A glutamate sits amid the site that this antibody Fv covers on putative 2'-deoxynucleoside 5'-phosphate N-hydrolase 1 from Methanosarcinaceae, among helices and loops that mix charged and hydrophobic side chains. All structures and outcomes described here are computed predictions, and none comes from an experiment.

Target sequence: MKVFFSGSIRGGRELLSVYQYLCTLIASLGHKVLSEHVADSELENIESLMTEQEIFARDMSLLEHSECLIAEVTIPSIGVGYEICSAVQRNMPVLCLYKAGSNVSAMIQGNPGVIVQQYSAMEDLKIILASFFQHVGQKYVDNG

Starting design: VH: EVTLKESGPALVKPTQTLTLTCTFSGFSLSDAGSIVGWIRQPPGKALEWLANIHFFDIKLYNPSLKNRLTISKDTSKNQVVLTMTNMDPVDTATYYCARVGTNYPDVWGQGTMVTVSS VL: DIQMTQSPSSLSASVGDRVTITCLASEDIYGELAWYQQKPGKAPKLLIYAARALQSGVPSRFSGSGSGTDYTLTISSLQPEDFATYYCQQGDYSSMTFGGGTKVEIK

Structure prediction before any mutation:
């Protein structure tokens, strides 16, 4: 599947290594991350070459070409929230992941259009992702 | 300063297994986001990606060579090892290890030439 | 499986010329493209990443552009040290694919 990965950019980069791990896991499960820049350590340099309009257009185009959205939502981010809402309105499957013990907004936790899963260890993420893709893959095959 | 250096045999006979070691400094594979990859180049030909290993021991292989390749790491020694089975003269190439920034090899070793012949 | 078609395979140019090298992907690669310079007997050197971003220490006469399937490396004023072979490269978290290379010869 083509995946839009969403993670904090301007809300903080403390979980960059988790974003990189998630993108690598998604690829190892046979899927393609279209928004690879979100996990790129050079993102600030890349975006310094772009206007705000160019950044928005790129991200919305990547979302439009994606078949599902996977977000890491431990760090609050307006951009991540916007992308989740946009994906739900497009009827895309949405998975939100957060670190156990984190305060995650009711706008995510209570959203019936979103699958919400907490994780405690990095090993949990592979099981969660595999389960999500099996679930989404079943819907596509059954509807096809 | 990030450096990488390849080591291994200069000559391998057909059907033998090639083992190459990448020794690096200036970063660690326990560092988040760290990736080491192997790329080869036959004389006068284009570059061909072989394999990557990521900091959580996630391994990715070129699909056309997947059955012949194994990549592993020794984080305590700052080493990555590539093995390639059933060598053939067409596998004659310069073999590079590199640090891979996200998806772009950004620092390369000097390369080691491996000749496969009888 | 993404294929990268690089053109031309070789070119000759004079010092001071504007040189353009193109790379065509078999499908949309969303700007995930790098350019490398390789001199004989040396390892490749990263010039441009993410289609447009200049690697630290690379002269500003090198620039990258393009989107979708079509990408371009431009050398605005060719210098004697720019004699080399240039490769484009596409990568995602699952694989990397290199173009066939463009040999730049100085007249």

Numbering runs sequentially along each chain, following no antibody scheme. The glutamate is target E36. At the start it forms hydrogen bonds with heavy-chain N103 and light-chain Y93, and lies near light-chain E32 and D92.

## Trial 1: light-chain E32Y

With light-chain E32Y, predicted affinity is far higher than at the start. The old CDR-L1 glutamate holds a negative charge against target E36. Tyrosine rests against target E36 and H37 and hydrogen-bonds to D40 and the H37 backbone. Relief of repulsion and the new bonds probably both help, outweighing a lost hydrogen bond between heavy-chain G33 and target Q20. The mutation is kept.

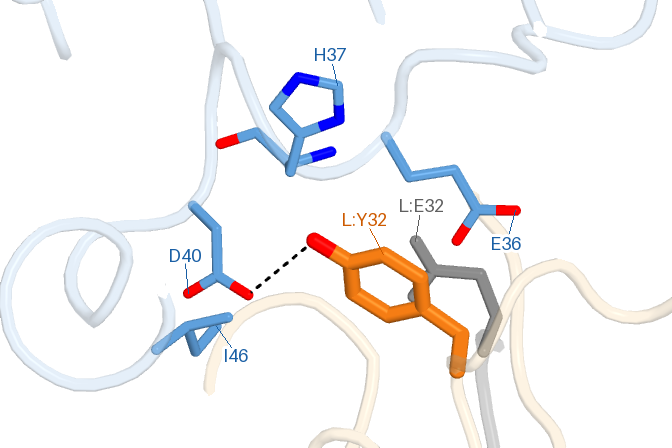
Light-chain E32Y, with the old side chain gray, the new one orange, and target E36, H37, D40 and I46 blue. These views use one predicted model apiece and draw its polar contacts as dashes; the text goes by what most predictions agree on, which may be fewer bonds.

## Trial 2: heavy-chain F56H

Heavy-chain F56H leaves predicted binding essentially unchanged. Either ring at this CDR-H2 position lies against target Y21 and M122, suggesting that a more polar ring can do the same job. The running best retains phenylalanine.

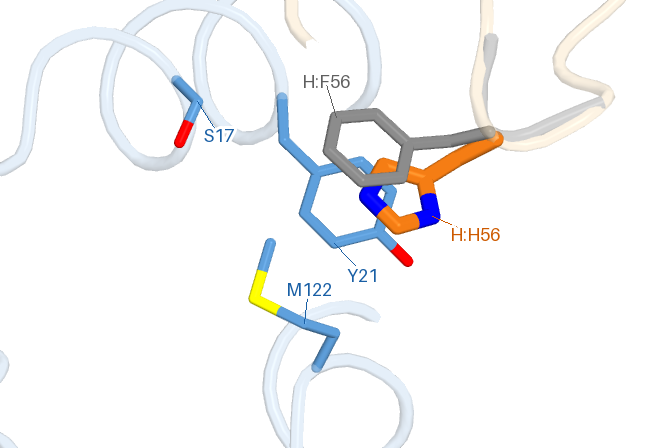
Heavy-chain F56H beside target S17, Y21 and M122.

## Trial 3: heavy-chain F55W

Heavy-chain F55W is level with the running best by the score. Phenylalanine has no consistent partner here, whereas tryptophan reaches target S17 and Q20. Elsewhere, light-chain Y32 gains a hydrogen bond to the target L34 backbone, and heavy-chain L60 leaves target S28. These shifts may cancel, and the mutation is dropped.

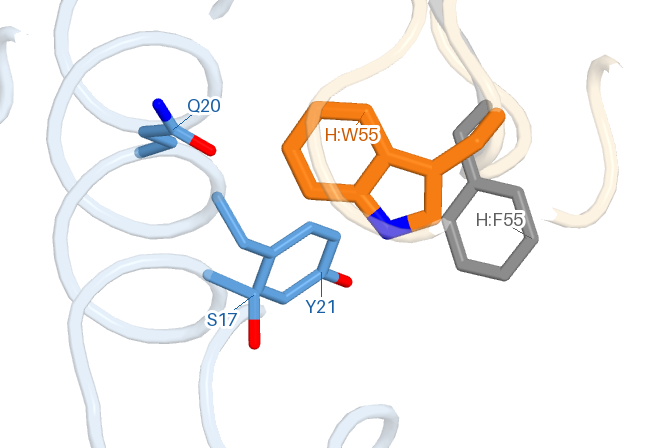
Heavy-chain F55W with target S17, Q20 and Y21.

## Trial 4: light-chain Y32W

Light-chain Y32W is predicted to bind far worse. Tyrosine engages target E36, H37 and D40, but the tryptophan variant cannot be placed reliably on the target, so its contacts are unknown. The larger ring may fit poorly, and it lacks tyrosine's hydroxyl. Tyrosine stays.

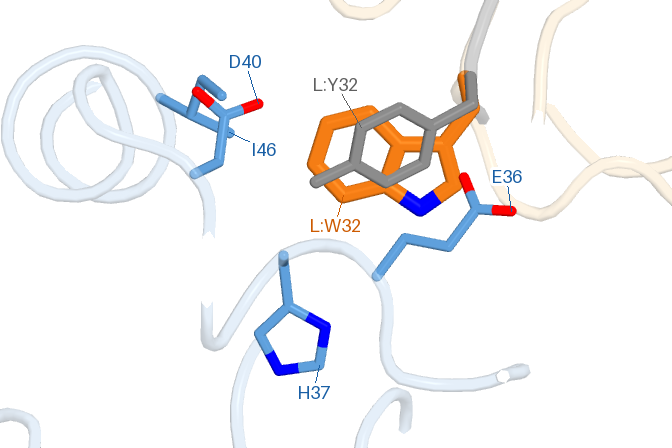
Light-chain Y32W near target E36, H37, D40 and I46.

## Trial 5: heavy-chain H54Q

Heavy-chain H54Q sharply reduces predicted binding. Histidine and glutamine both touch target T24 from CDR-H2, and light-chain Y93 gains contact with that threonine too. The contacts do not explain the loss. Histidine is retained.

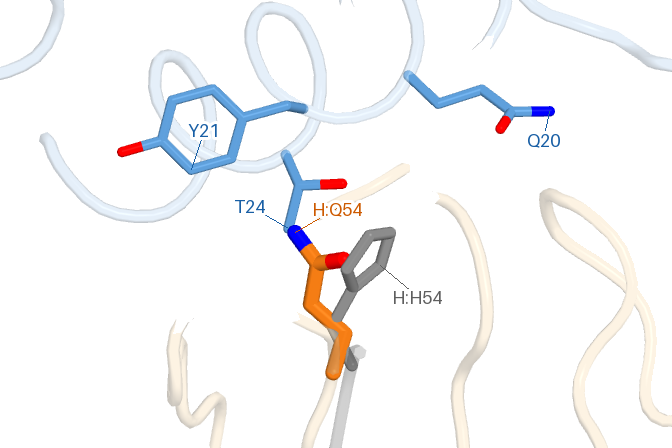
Heavy-chain H54Q alongside target Q20, Y21 and T24.

## Trial 6: heavy-chain L60F

With heavy-chain L60F, predicted binding is improved. Leucine meets only target S28, while phenylalanine also covers A27. Such small residues plausibly leave room for a flat ring on the helix surface. Light-chain Y32 trades packing against target H37 for a hydrogen bond to the L34 backbone, and heavy-chain I58 loses target Y21 and L25. This variant becomes the running best.

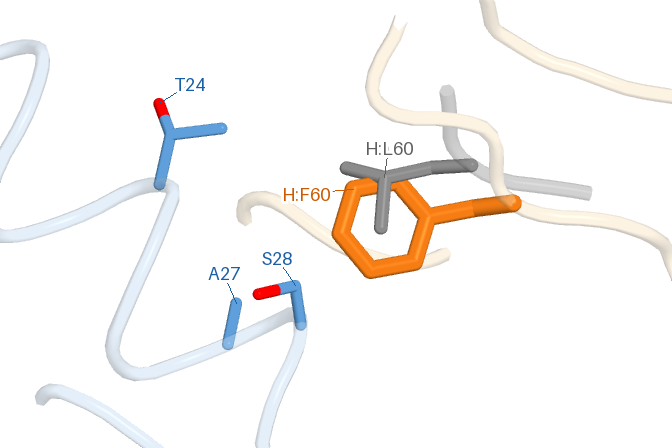
Heavy-chain L60F with target T24, A27 and S28.

## Trial 7: heavy-chain F56H

Heavy-chain F56H, repeated on the new running best, again gives about the same predicted affinity. Both rings now contact only target Y21, and light-chain Y93 picks up target V33 without evident benefit. Phenylalanine remains.

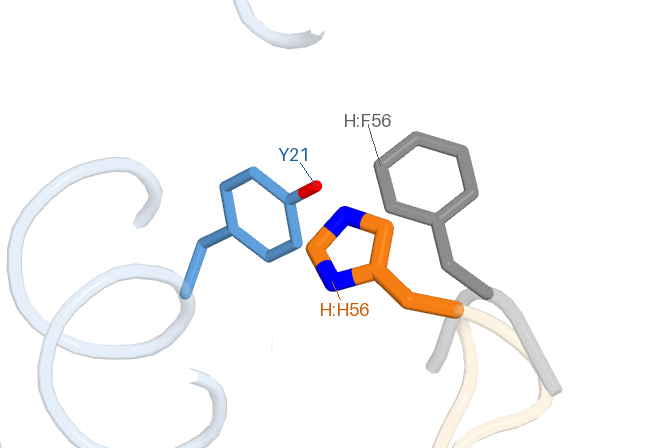
Heavy-chain F56H next to target Y21.

## Trial 8: light-chain D92W

Light-chain D92W is inferior by the score. The CDR-L3 aspartate sits near the like charge of target E36, but also forms a salt bridge with target K32. Tryptophan instead lies across target K32, L34 and E36. Although light-chain E27 takes over the pairing with the lysine, light-chain R52 loses its hydrogen bond and packing with target L49. Losing those contacts or the original bridge may account for the decline, and aspartate stays.

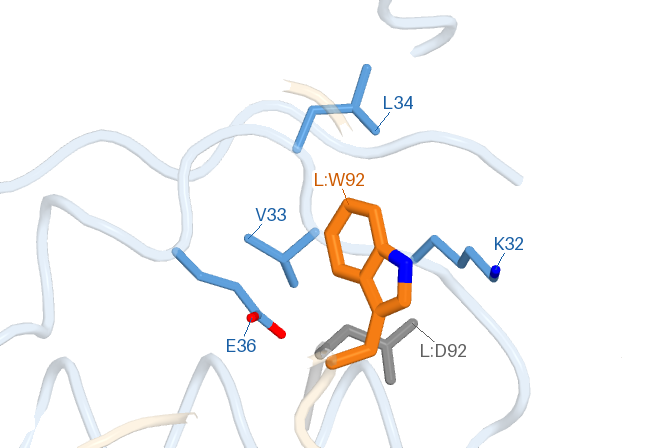
Light-chain D92W among target K32, V33, L34 and E36.

## Trial 9: heavy-chain Y104R

Heavy-chain Y104R gives higher predicted affinity. The CDR-H3 tyrosine has no lasting contact with the target, whereas arginine forms a salt bridge with target D40. A long, positive side chain seems well suited to this acidic loop. Heavy-chain I58 also regains target L25, while light-chain A53 and Y93 meet target I46 and V33, respectively. The mutation is carried forward.

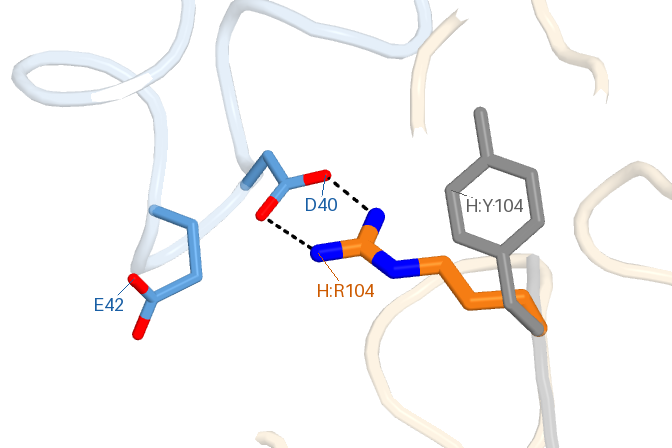
Heavy-chain Y104R with target D40 and E42.

## Trial 10: heavy-chain I58Y

Heavy-chain I58Y is predicted to bind about as well as the running best. Isoleucine covers target T24 and L25, and tyrosine extends this to Y21 and S28, while light-chain Y32 stops packing against target L34. Wider coverage brings no clear advantage, so isoleucine stays.

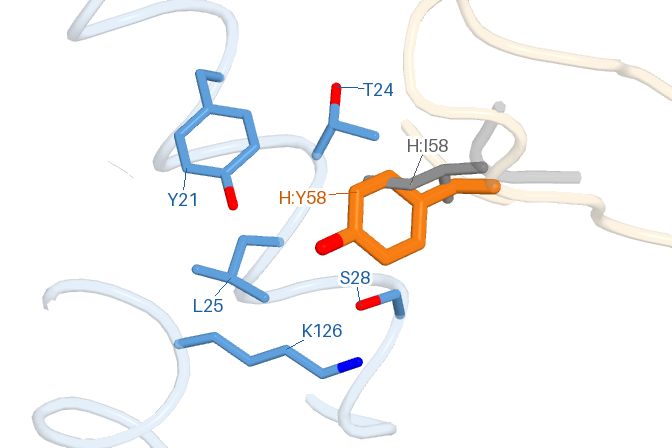
Heavy-chain I58Y beside target Y21, T24, L25 and S28.

## Trial 11: light-chain Y93F

After light-chain Y93F, predicted binding is much the same. Phenylalanine preserves the contacts with target C23, V33 and E36 and adds A39. The hydrogen bond to the target E36 backbone disappears, as does that between heavy-chain T102 and target D40. The ring appears to matter more than its hydroxyl. The mutation is not kept.

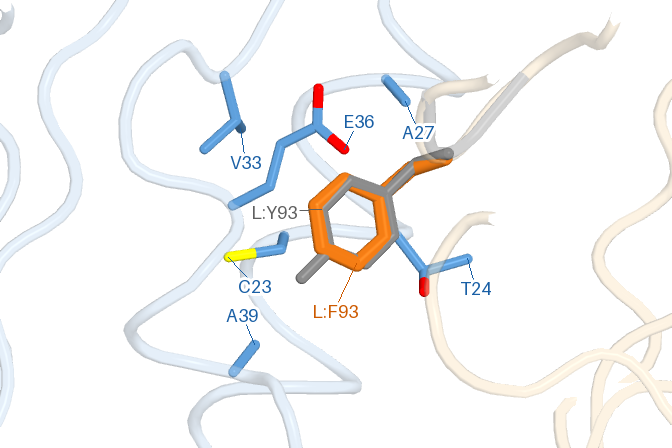
Light-chain Y93F near target C23, V33, E36 and A39.

## Trial 12: heavy-chain H54S

Heavy-chain H54S leaves predicted affinity about where it was. Histidine now both touches and hydrogen-bonds to target T24, which serine only grazes, and contacts with target Y21, D40 and I46 lapse elsewhere. Histidine therefore seems dispensable, though the contacts do not reveal why serine is tolerated when glutamine, on an earlier design, is not. The running best keeps histidine.

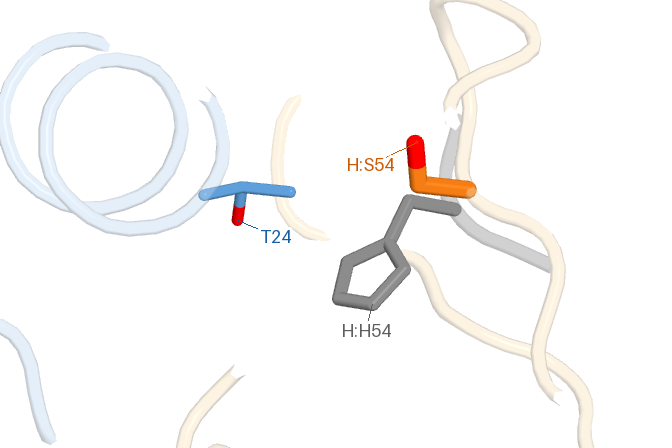
Heavy-chain H54S next to target T24.

## Trial 13: heavy-chain F56W

Heavy-chain F56W is comparable to the running best by the score. Tryptophan holds target Y21 and exchanges M122 for Q20, while heavy-chain F55 loses contact with target Y21. Every ring tried at this position reaches that tyrosine, which may be all that is needed. Phenylalanine is retained.

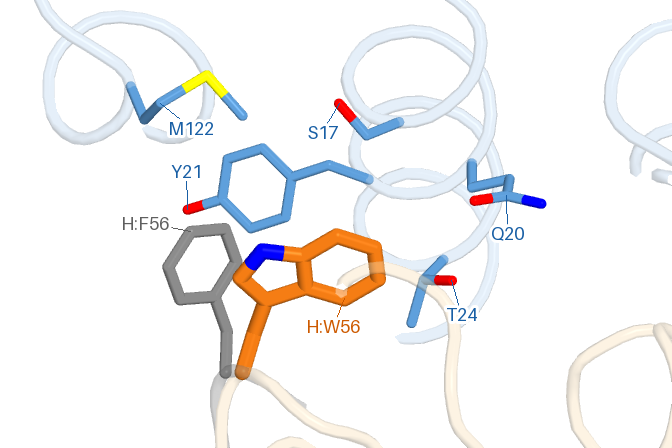
Heavy-chain F56W with target Q20, Y21 and M122.

## Trial 14: light-chain A53V

With light-chain A53V, predicted binding is effectively unchanged. The CDR-L2 alanine touches target I46, and valine adds N45 and L49, while light-chain Y32 loses its packing against target L34. There seems to be room for branching but little reward, and alanine stays.

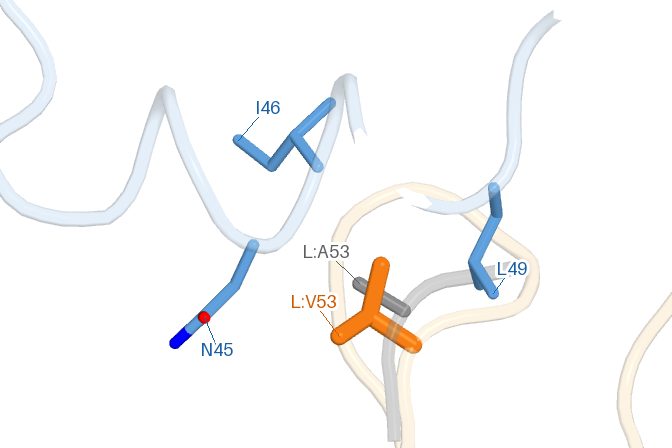
Light-chain A53V alongside target N45, I46 and L49.

## Trial 15: heavy-chain R104N

Heavy-chain R104N lowers predicted affinity. The shorter, neutral asparagine gives up the salt bridge to target D40 and finds no stable replacement. Packing against target Y21, L34 and I46 also thins elsewhere. Since both tyrosine and asparagine trail arginine, the charge pair is the likely advantage. Arginine remains.

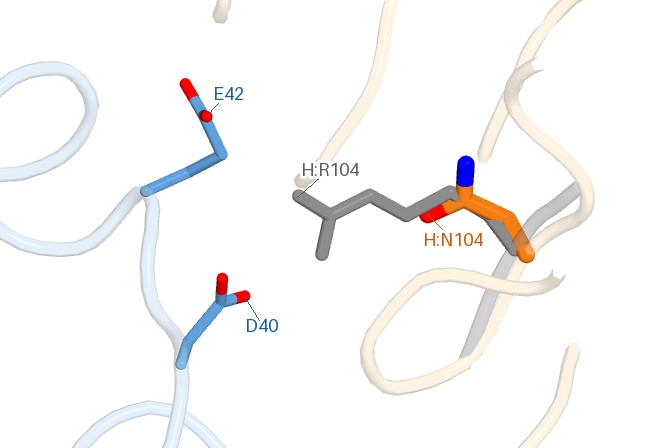
Heavy-chain R104N near target D40 and E42.

## Trial 16: heavy-chain G33N

Heavy-chain G33N is predicted to bind neither better nor worse. The CDR-H1 glycine hardly reaches target Q20, whereas asparagine leans on it and forms a hydrogen bond. Light-chain Y32 and A53 lose packing against target L34 and I46, respectively, possibly offsetting the gain. Glycine is retained.

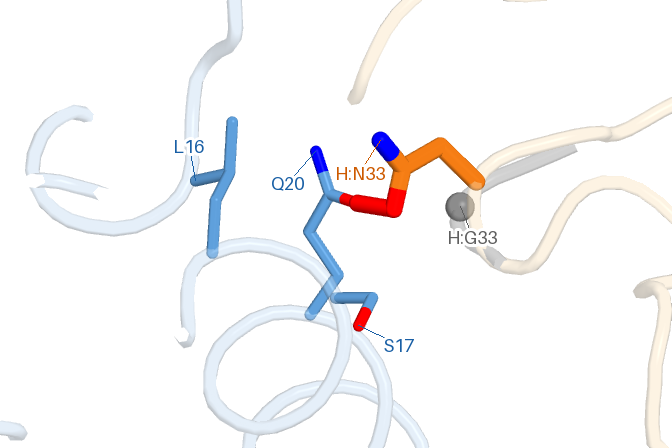
Heavy-chain G33N with target L16, S17 and Q20.

## Trial 17: light-chain Y30L

Light-chain Y30L makes no appreciable difference to predicted affinity. Leucine keeps tyrosine's contacts with target L34 and L62 but not H65. Contacts with target Y21, D40 and E54 are lost elsewhere. Covering the target's leucines may be sufficient at this CDR-L1 position. Tyrosine stays.

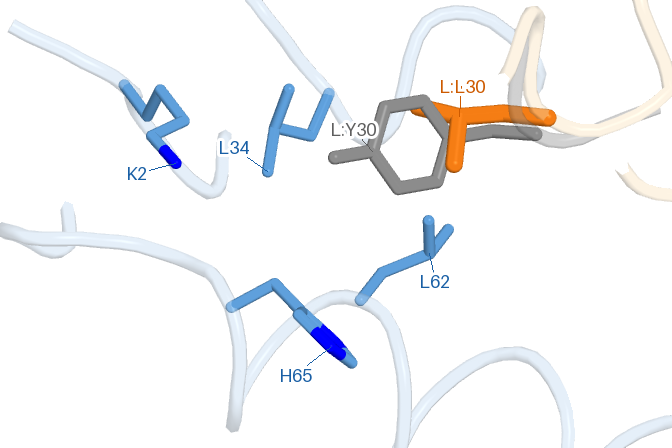
Light-chain Y30L beside target K2, L34, L62 and H65.

## The resulting design

The overall best combines light-chain E32Y with heavy-chain L60F and Y104R. It is predicted to bind far better than the start, and its interface is modelled with confidence.

Final design: VH: EVTLKESGPALVKPTQTLTLTCTFSGFSLSDAGSIVGWIRQPPGKALEWLANIHFFDIKFYNPSLKNRLTISKDTSKNQVVLTMTNMDPVDTATYYCARVGTNRPDVWGQGTMVTVSS VL: DIQMTQSPSSLSASVGDRVTITCLASEDIYGYLAWYQQKPGKAPKLLIYAARALQSGVPSRFSGSGSGTDYTLTISSLQPEDFATYYCQQGDYSSMTFGGGTKVEIK

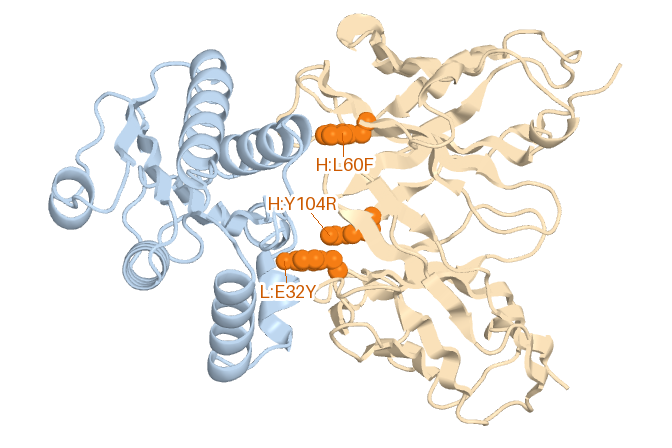
The whole final complex, with the target pale blue, the binder pale orange, and side chains that differ from the start as orange spheres.

Around target E36, H37 and D40, the predictions favor tyrosine at light-chain position 32, where it packs and hydrogen-bonds without adding negative charge, and arginine at heavy-chain position 104 to pair with target D40. Along the helix, they favor phenylalanine at heavy-chain position 60 over target A27 and S28. They also prefer aspartate to tryptophan at light-chain position 92, beside target K32, so an acid near this acidic patch can be worth keeping when it has a positive partner.

The supporting positions are more permissive. The predictions accept various rings at heavy-chain 56, either tested ring at light-chain 93, and aliphatic or aromatic side chains at heavy-chain 58 and light-chain 30. They argue against glutamate or tryptophan at light-chain 32, glutamine at heavy-chain 54 and giving up the charge at heavy-chain 104, and they seldom reward bulk that simply touches more of the target.